The target is a DUF1904 domain-containing protein.

Target sequence: MPHIVFRGITTEQLKHISKPLVEELAEICECGTDNFTLELPSSTFVFNGEEIEAFPLIEVKWFERGQEIRNRFAKAITTYVMDFGLPEVEVVFTVFTESAYYINGKHCAS

Starting nanobody, numbered sequentially along the chain: EVQLVESGGGLVQAGGSLRLSCAASGRTSIIDFMGWFRQAPGKERTFVARIGGIVGGTYYADSVKGRFTISRDNAKNTVYLQMNSLKPEDTAIYYCAADTKDSGPGEYDYWGQGTQVTVSS

Structure prediction before any mutation:
């Protein structure tokens, strides 16, 4: 169920790492690789009235698994993205509430 | 555990070249990045270069960009630092380091013992 949004990298970069990254993340979460969605939206970074290149920003949207698993998840994403030769990568987590998440009109609580 | 062994240091004239090697052994499959750091006498250790294990992207400190090249031979578990156009200010002990799955976030957990590079004017 993790939904991971990548900003500041290319489609080819994401395609290149997607399989090994998801395999590692699935192992960390002890779940199947079919639980992961990777998304690359078009984005423009703006600073002080100008378009800029920013460090990649990755948002992980998921159901909470505690700090220890979160640290391992963030480390894995950071490692794969930094491997493109980048000096800094930012990862941020947004937590789903089960009763607010719907699949085919049914929420995930109980 | 991971063990790192540097070699290739020595004395060289300014403008010259050296190639450092770092051989990794042990549980090398856990290595995410390998890099080079250096420490001049009485100074803090500073970053020089790193190379990734998956894509192989490289990153360099500004002070060495264009002069130094990091490369990797995965079959030998060895990383190289080709140092060209050497300057007296490049004089330091050069350390190989590995960022691994054992590391805390953003930390290099394994270090070699270092190899001396001395650049004479």

All structures and outcomes described here are computed predictions, and none has been confirmed by experiment.

The first trial puts methionine in place of Gly53 and asparagine in place of Gly106 in the binder, and the modelled interface improves. Position 53, in CDR2, keeps its backbone hydrogen bond to the target's Asp83. In CDR3, Asn106 rests against the target's Met82, where glycine had no lasting contact, and the binder's Val55 now reaches the target's His16. Neither replacement can be credited alone, and both enter the working design.

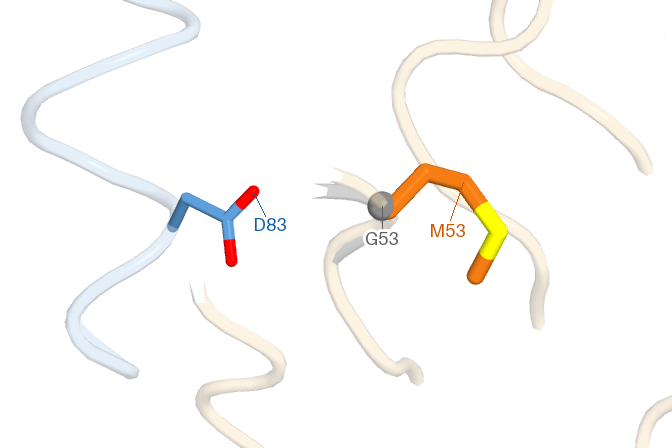
Methionine (orange) in place of the binder's Gly53 (gray), with the target's Asp83 in blue. Only one of the repeated predictions is pictured each time, with dashes for its possible hydrogen bonds; the text follows the consensus of the predictions, so the two can differ.

Arginine in place of Gly52, together with methionine in place of Asn106, is strongly disfavored by the calculation. Gly52 in CDR2 only grazes the target's Asp83, while Asn106 lies against its Met82; with both replaced, the binder cannot be placed reliably. There may be no room for arginine at position 52, although the pairing leaves the cause open.

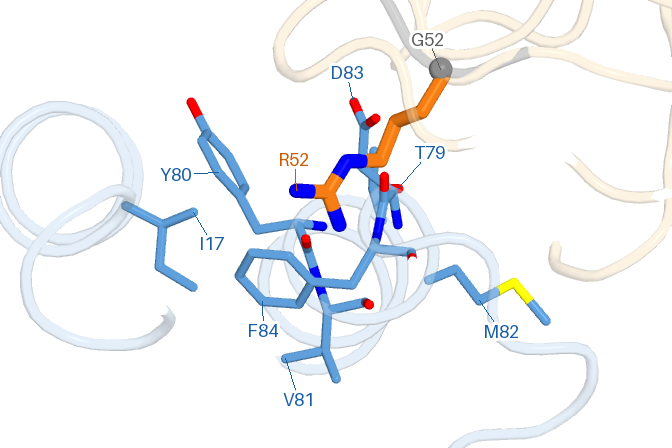
Arginine in place of Gly52, overlaid on the working design's pose near the target's Thr79, Tyr80, Met82 and Asp83.

Histidine in place of Ile54 is predicted to be beneficial. Like isoleucine, this CDR2 histidine lies against the target's Tyr80 and hydrogen-bonds through its backbone to Asp83. Contact with the target's Met82 passes from the binder's Asn106 to its Arg50. A flat, polar ring may suit the tyrosine better than a branched hydrocarbon does, though the contacts do not establish this. His54 is carried forward.

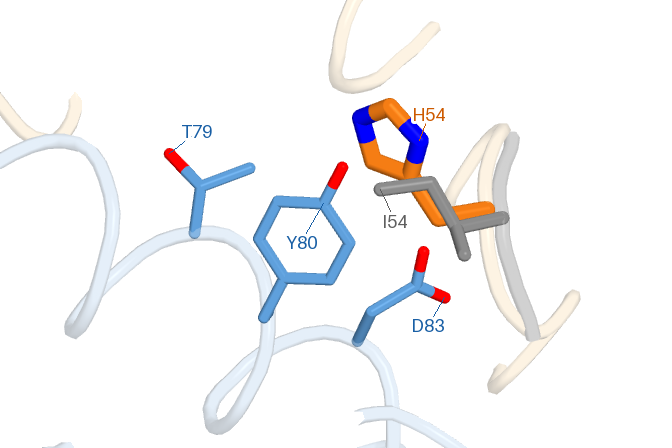
Histidine in place of Ile54, beside the target's Thr79, Tyr80 and Asp83.

With serine in place of Gly57, the modelled interface deteriorates sharply. This CDR2 glycine makes a backbone-to-backbone hydrogen bond with the target's Asp83. Serine loses that bond, although it adds side-chain hydrogen bonds to the target's Asp83 and Gly85 and presses against Asp83 and Phe84. The binder's Arg50, Val55 and Tyr59 also lose their packing against the target's Met82, His16 and Pro87, respectively. Even a small side chain seems to unseat the loop.

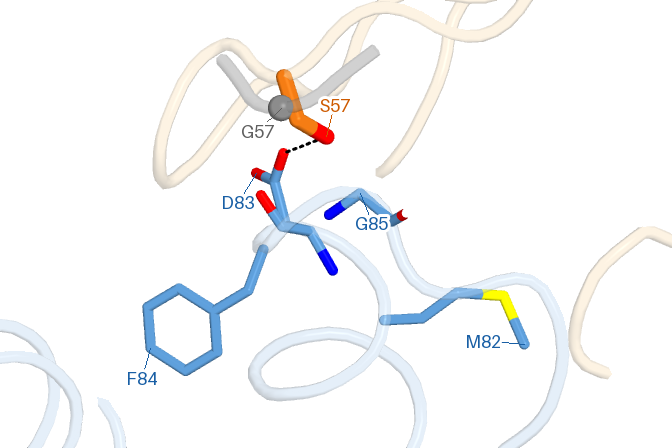
Serine in place of Gly57, with the target's Met82, Asp83, Phe84 and Gly85.

A variant with histidine in place of Gly57 and asparagine in place of Tyr59 is expected to be a much weaker binder. These CDR2 residues ordinarily bond to the backbone of the target's Asp83 and cover its Pro87, respectively, and the variant has no dependable bound arrangement. Crowding at position 57, loss of the aromatic ring at 59, or both could be responsible.

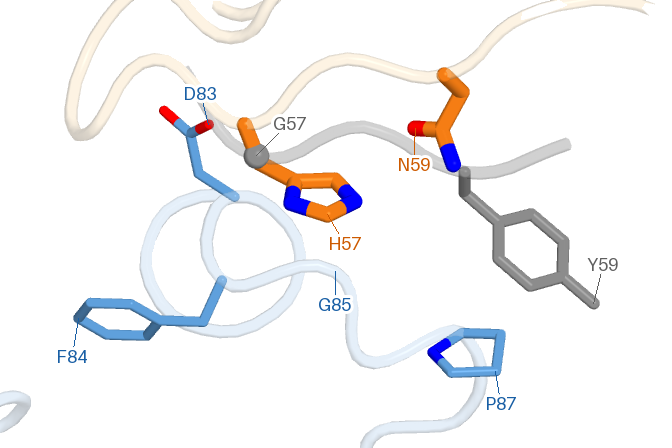
Histidine in place of Gly57 and asparagine in place of Tyr59, with the target's Asp83, Phe84, Gly85 and Pro87.

Serine in place of Gly56 is predicted to be deleterious. The new residue keeps the backbone hydrogen bond to the target's Asp83, but the binder's Met53 loses its own bond to that aspartate. Glycine allows backbone angles that other residues adopt with difficulty, so it may help CDR2 curl around the acidic side chain.

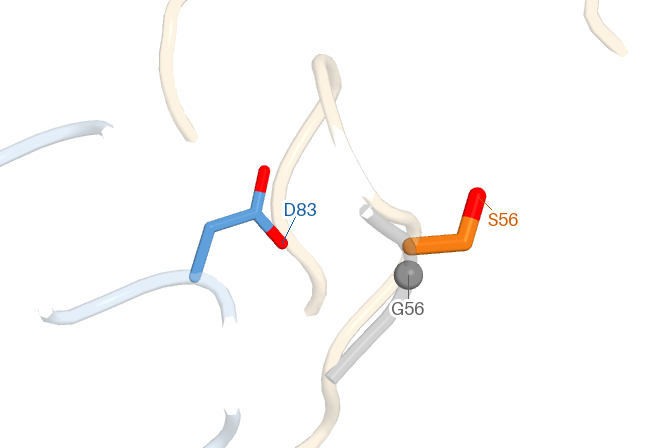
Serine in place of Gly56, next to the target's Asp83.

Tyrosine in place of Arg50 makes the design less likely to bind, by the model. Arginine, at the start of CDR2, leans on the target's Met82 and hydrogen-bonds to the backbone of Leu86. Tyrosine preserves both interactions, adding a bond to the backbone of Met82 and contact with the target's Gly85. These contacts do not explain the decline, and they show that a better-connected residue need not make a better design.

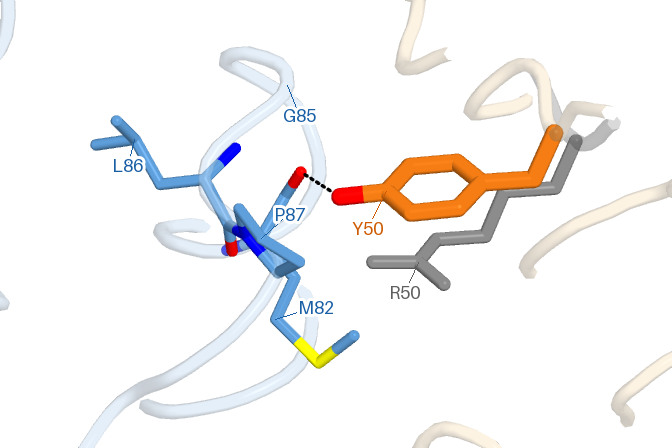
Tyrosine in place of Arg50, with the target's Met82, Gly85, Leu86 and Pro87.

Histidine in place of Gly57, this time alone, is strongly disfavored by the calculation. Where glycine lay backbone to backbone with the target's Asp83, histidine leaves no trustworthy model of the complex. It is therefore enough to disrupt the prediction with the binder's Tyr59 intact. Taken with the serine result, this suggests that position 57 has little tolerance for a side chain.

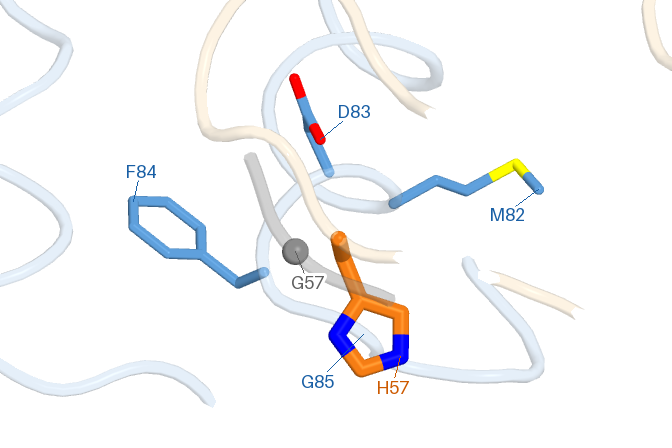
Histidine in place of Gly57, with the target's Met82, Asp83, Phe84 and Gly85.

Glutamate in place of Asp99 gives what is expected to be a stronger binder. Either acid at this CDR3 position forms a salt bridge with the target's Lys75, and the extra methylene of glutamate may let the charges meet with less strain. The gain comes even though the binder's Arg50 leaves the target's Met82 and its Gly104 loses a backbone hydrogen bond to Lys75. Glu99 joins the working design.

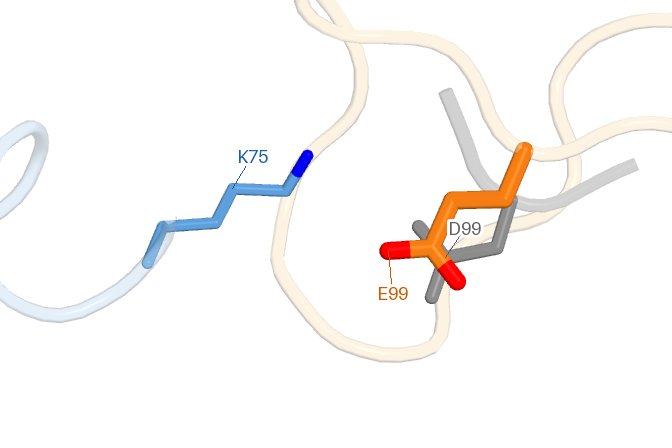
Glutamate in place of Asp99, beside the target's Lys75.

Leucine in place of Phe33, combined with arginine in place of Gly56, is predicted to be highly deleterious. In the working design, Phe33 of CDR1 sits on the target's helical residues Thr79, Met82 and Asp83, and the backbone of Gly56 bonds to Asp83. No reliable placement emerges for the variant. Leucine may cover the helix poorly and arginine may distort CDR2, but their effects cannot be separated.

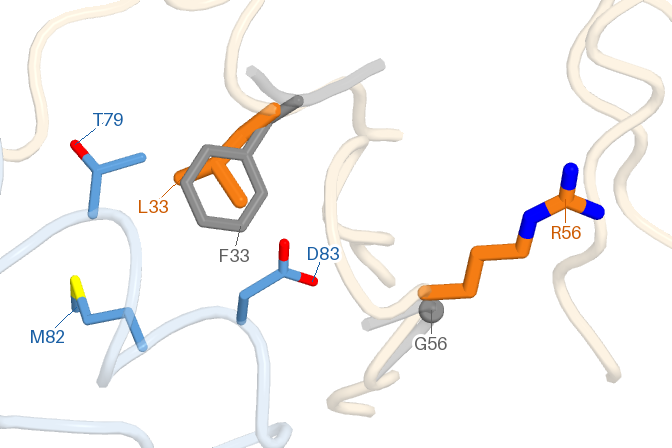
Leucine in place of Phe33 and arginine in place of Gly56, with the target's Thr79, Met82 and Asp83.

With asparagine in place of Phe33, the design is far less likely to bind, by the model. The small, polar side chain keeps none of the ring's packing on the target's Thr79, Met82 and Asp83. Although the binder's His54 gains contact with Asp83, backbone hydrogen bonds from its Gly57 to Asp83 and from its Ser103 to the target's Lys75 disappear. The ring thus appears to help seat the other loops as well.

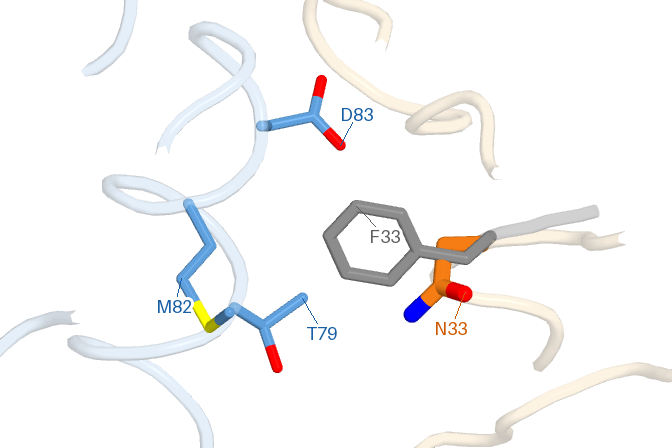
Asparagine in place of Phe33, with the target's Thr79, Met82 and Asp83.

Tryptophan in place of Arg50 is predicted to be neutral. The hydrogen bond from arginine to the backbone of the target's Leu86 gives way to packing across Met82, Gly85 and Leu86. The broad indole surface may roughly repay the lost bond, though the tyrosine result shows that not every aromatic ring serves. The working design retains arginine.

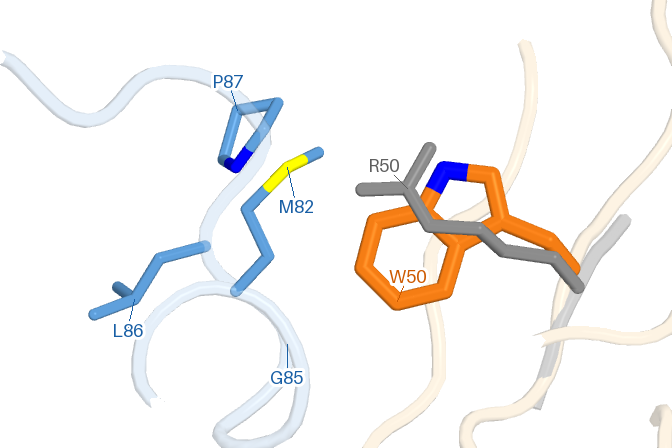
Tryptophan in place of Arg50, with the target's Met82, Gly85, Leu86 and Pro87.

Proline in place of Gly104 leaves the modelled interface about as good as before. Both residues merely brush the target's Lys75 from CDR3. The salt bridge between the binder's Glu99 and Lys75 is lost without evident cost, so it may be dispensable, or a stiffer loop may compensate. The replacement is not kept.

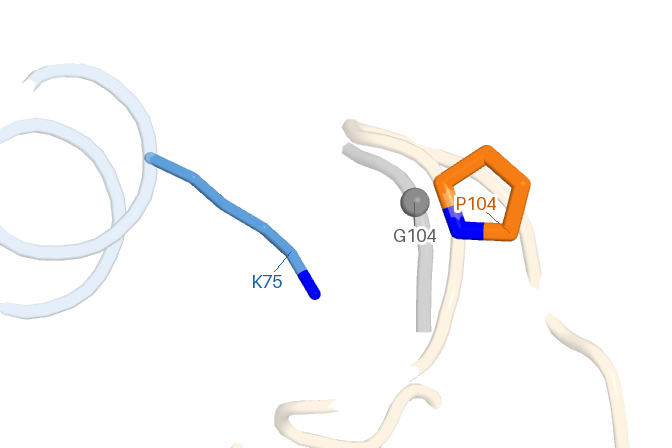
Proline in place of Gly104, near the target's Lys75.

Histidine in place of Gly52 and valine in place of Thr58 together make the modelled interface deteriorate severely. The original CDR2 residues only skim the target's Asp83 and Gly85, respectively, yet the variant finds no convincing position on the target. Both trials that enlarge residue 52 end this way, which suggests a need for glycine, although neither changes it alone.

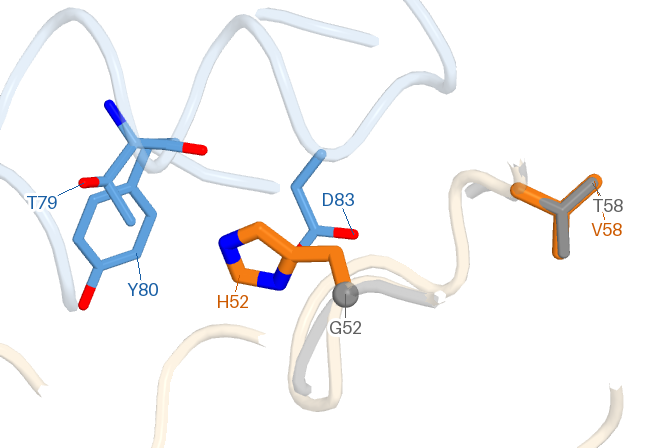
Histidine in place of Gly52 and valine in place of Thr58, overlaid on the working design's pose with the target's Thr79, Tyr80 and Asp83.

Isoleucine in place of Thr58, paired with threonine in place of Pro105, is disfavored by the calculation. Position 58 remains at the fringe of the target's Gly85. In CDR3, Thr105 makes a backbone hydrogen bond to the target's Lys75, which proline scarcely met, but the binder's Ser103 loses its own, while Asn106 gains contact with the target's Thr78. This exchange gives no clear reason for the decline, and either replacement could account for it.

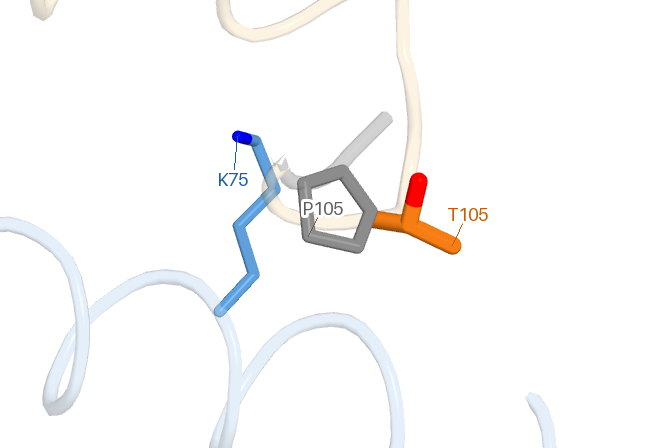
Threonine in place of Pro105, near the target's Lys75.

With phenylalanine in place of Val55 and aspartate in place of Gly57, the nanobody is expected to be a far weaker binder. Val55 normally nestles against the target's His16, Asp83 and Phe84, and both CDR2 positions offer backbone hydrogen bonds to Asp83. The variant's placement is too uncertain to interpret. Aspartate brings bulk and like charge close to Asp83, a plausible cause given the other results at position 57, but phenylalanine may contribute.

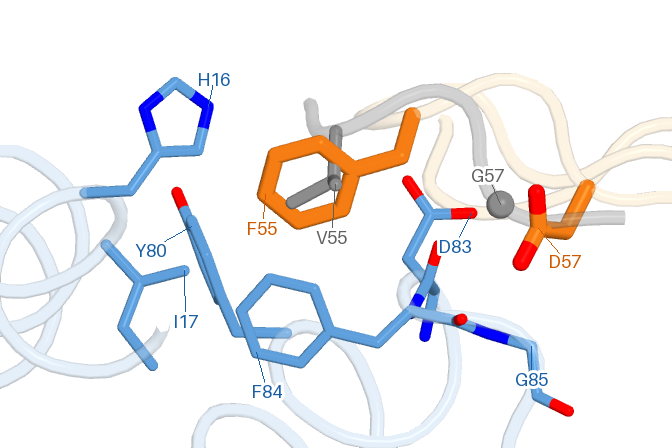
Phenylalanine in place of Val55 and aspartate in place of Gly57, with the target's His16, Tyr80, Asp83 and Phe84.

Glutamate in place of Phe33, along with tyrosine in place of Met53, is predicted to be strongly deleterious. Tyr53 keeps the backbone hydrogen bond to the target's Asp83, whereas Glu33 loses hold of the helix. As with asparagine at 33, the binder's His54 gains contact with Asp83, and its Gly57 and Ser103 lose backbone bonds to the target. The recurring pattern points to the missing phenyl ring, without clearing Tyr53.

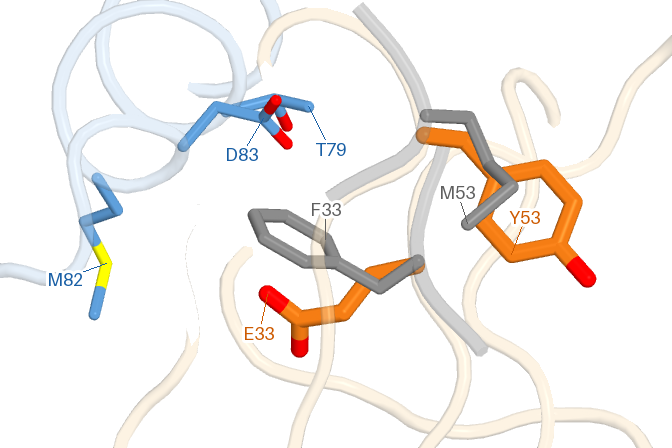
Glutamate in place of Phe33 and tyrosine in place of Met53, with the target's Thr79, Met82 and Asp83.

Tyrosine in place of Gly104 is neither favored nor disfavored by the calculation. Glycine has only a glancing contact with the target's Lys75, and tyrosine finds no consistent partner, perhaps because it faces solvent. Glycine stays in the working design.

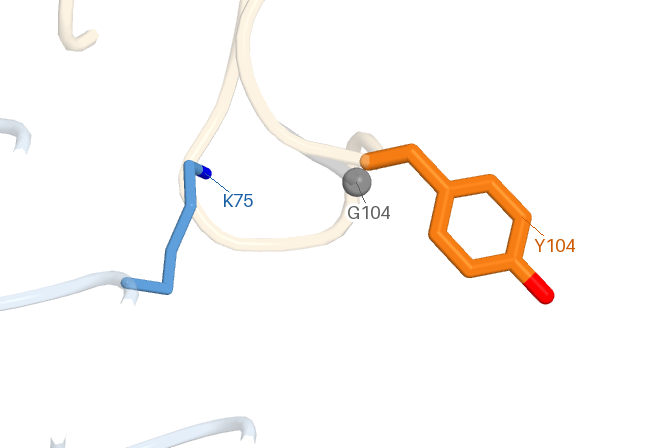
Tyrosine in place of Gly104, with the target's Lys75.

With alanine in place of Ser103, the design is about as likely to bind, by the model. This CDR3 residue hydrogen-bonds to the target's Lys75 through its backbone, which alanine does too. The hydroxyl therefore appears to add little, and the replacement is not adopted.

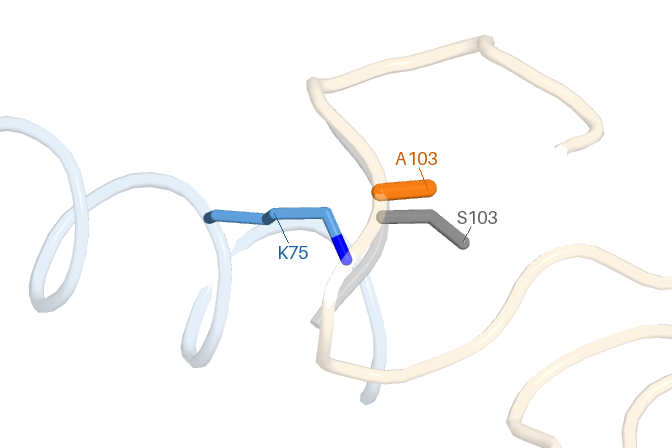
Alanine in place of Ser103, beside the target's Lys75.

The best design overall has methionine in place of Gly53, histidine in place of Ile54, glutamate in place of Asp99 and asparagine in place of Gly106. Its interface is modelled with confidence, and it is expected to be a much stronger binder than the starting nanobody.

Final sequence: EVQLVESGGGLVQAGGSLRLSCAASGRTSIIDFMGWFRQAPGKERTFVARIGMHVGGTYYADSVKGRFTISRDNAKNTVYLQMNSLKPEDTAIYYCAAETKDSGPNEYDYWGQGTQVTVSS

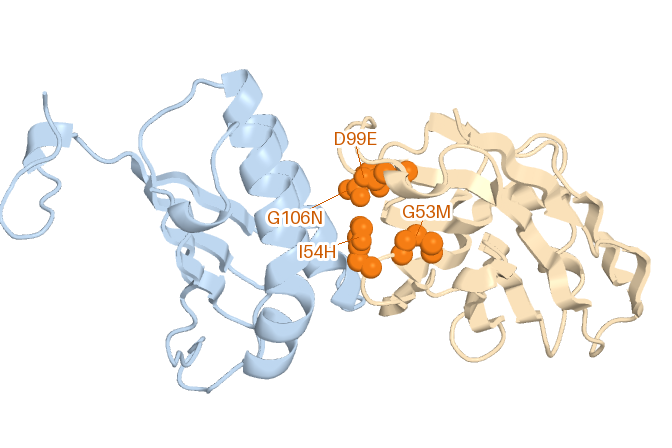
The whole final complex, with the target in pale blue, the binder in pale orange and the side chains that differ from the start as orange spheres.

Against this target, the predictions favor a CDR2 that holds the target's Asp83 through the backbone of binder residues 53 to 57, with glycine at 56, above all at 57, and probably at 52. They also favor phenylalanine at binder position 33 to cover the target's helix at Thr79, Met82 and Asp83. Around this core, histidine is preferred to isoleucine at 54 against the target's Tyr80, while the binder's Val55 supplies nonpolar contact with the target's His16 and Phe84, and its Tyr59 with Pro87. Position 50, facing the target's Leu86, does equally well with arginine or tryptophan and less well with tyrosine.

The favored design also matches charges: the binder's Asp32 and Glu99 pair with the target's Lys75, with glutamate preferred to aspartate at 99, and its Lys101 pairs with the target's Glu24. Binder positions 103 and 104 tolerate the replacements tried but gain nothing from them. The predictions argue most strongly against giving side chains to the CDR2 glycines closest to this arrangement, especially Gly57, and against exchanging the ring of Phe33 for a polar or acidic group.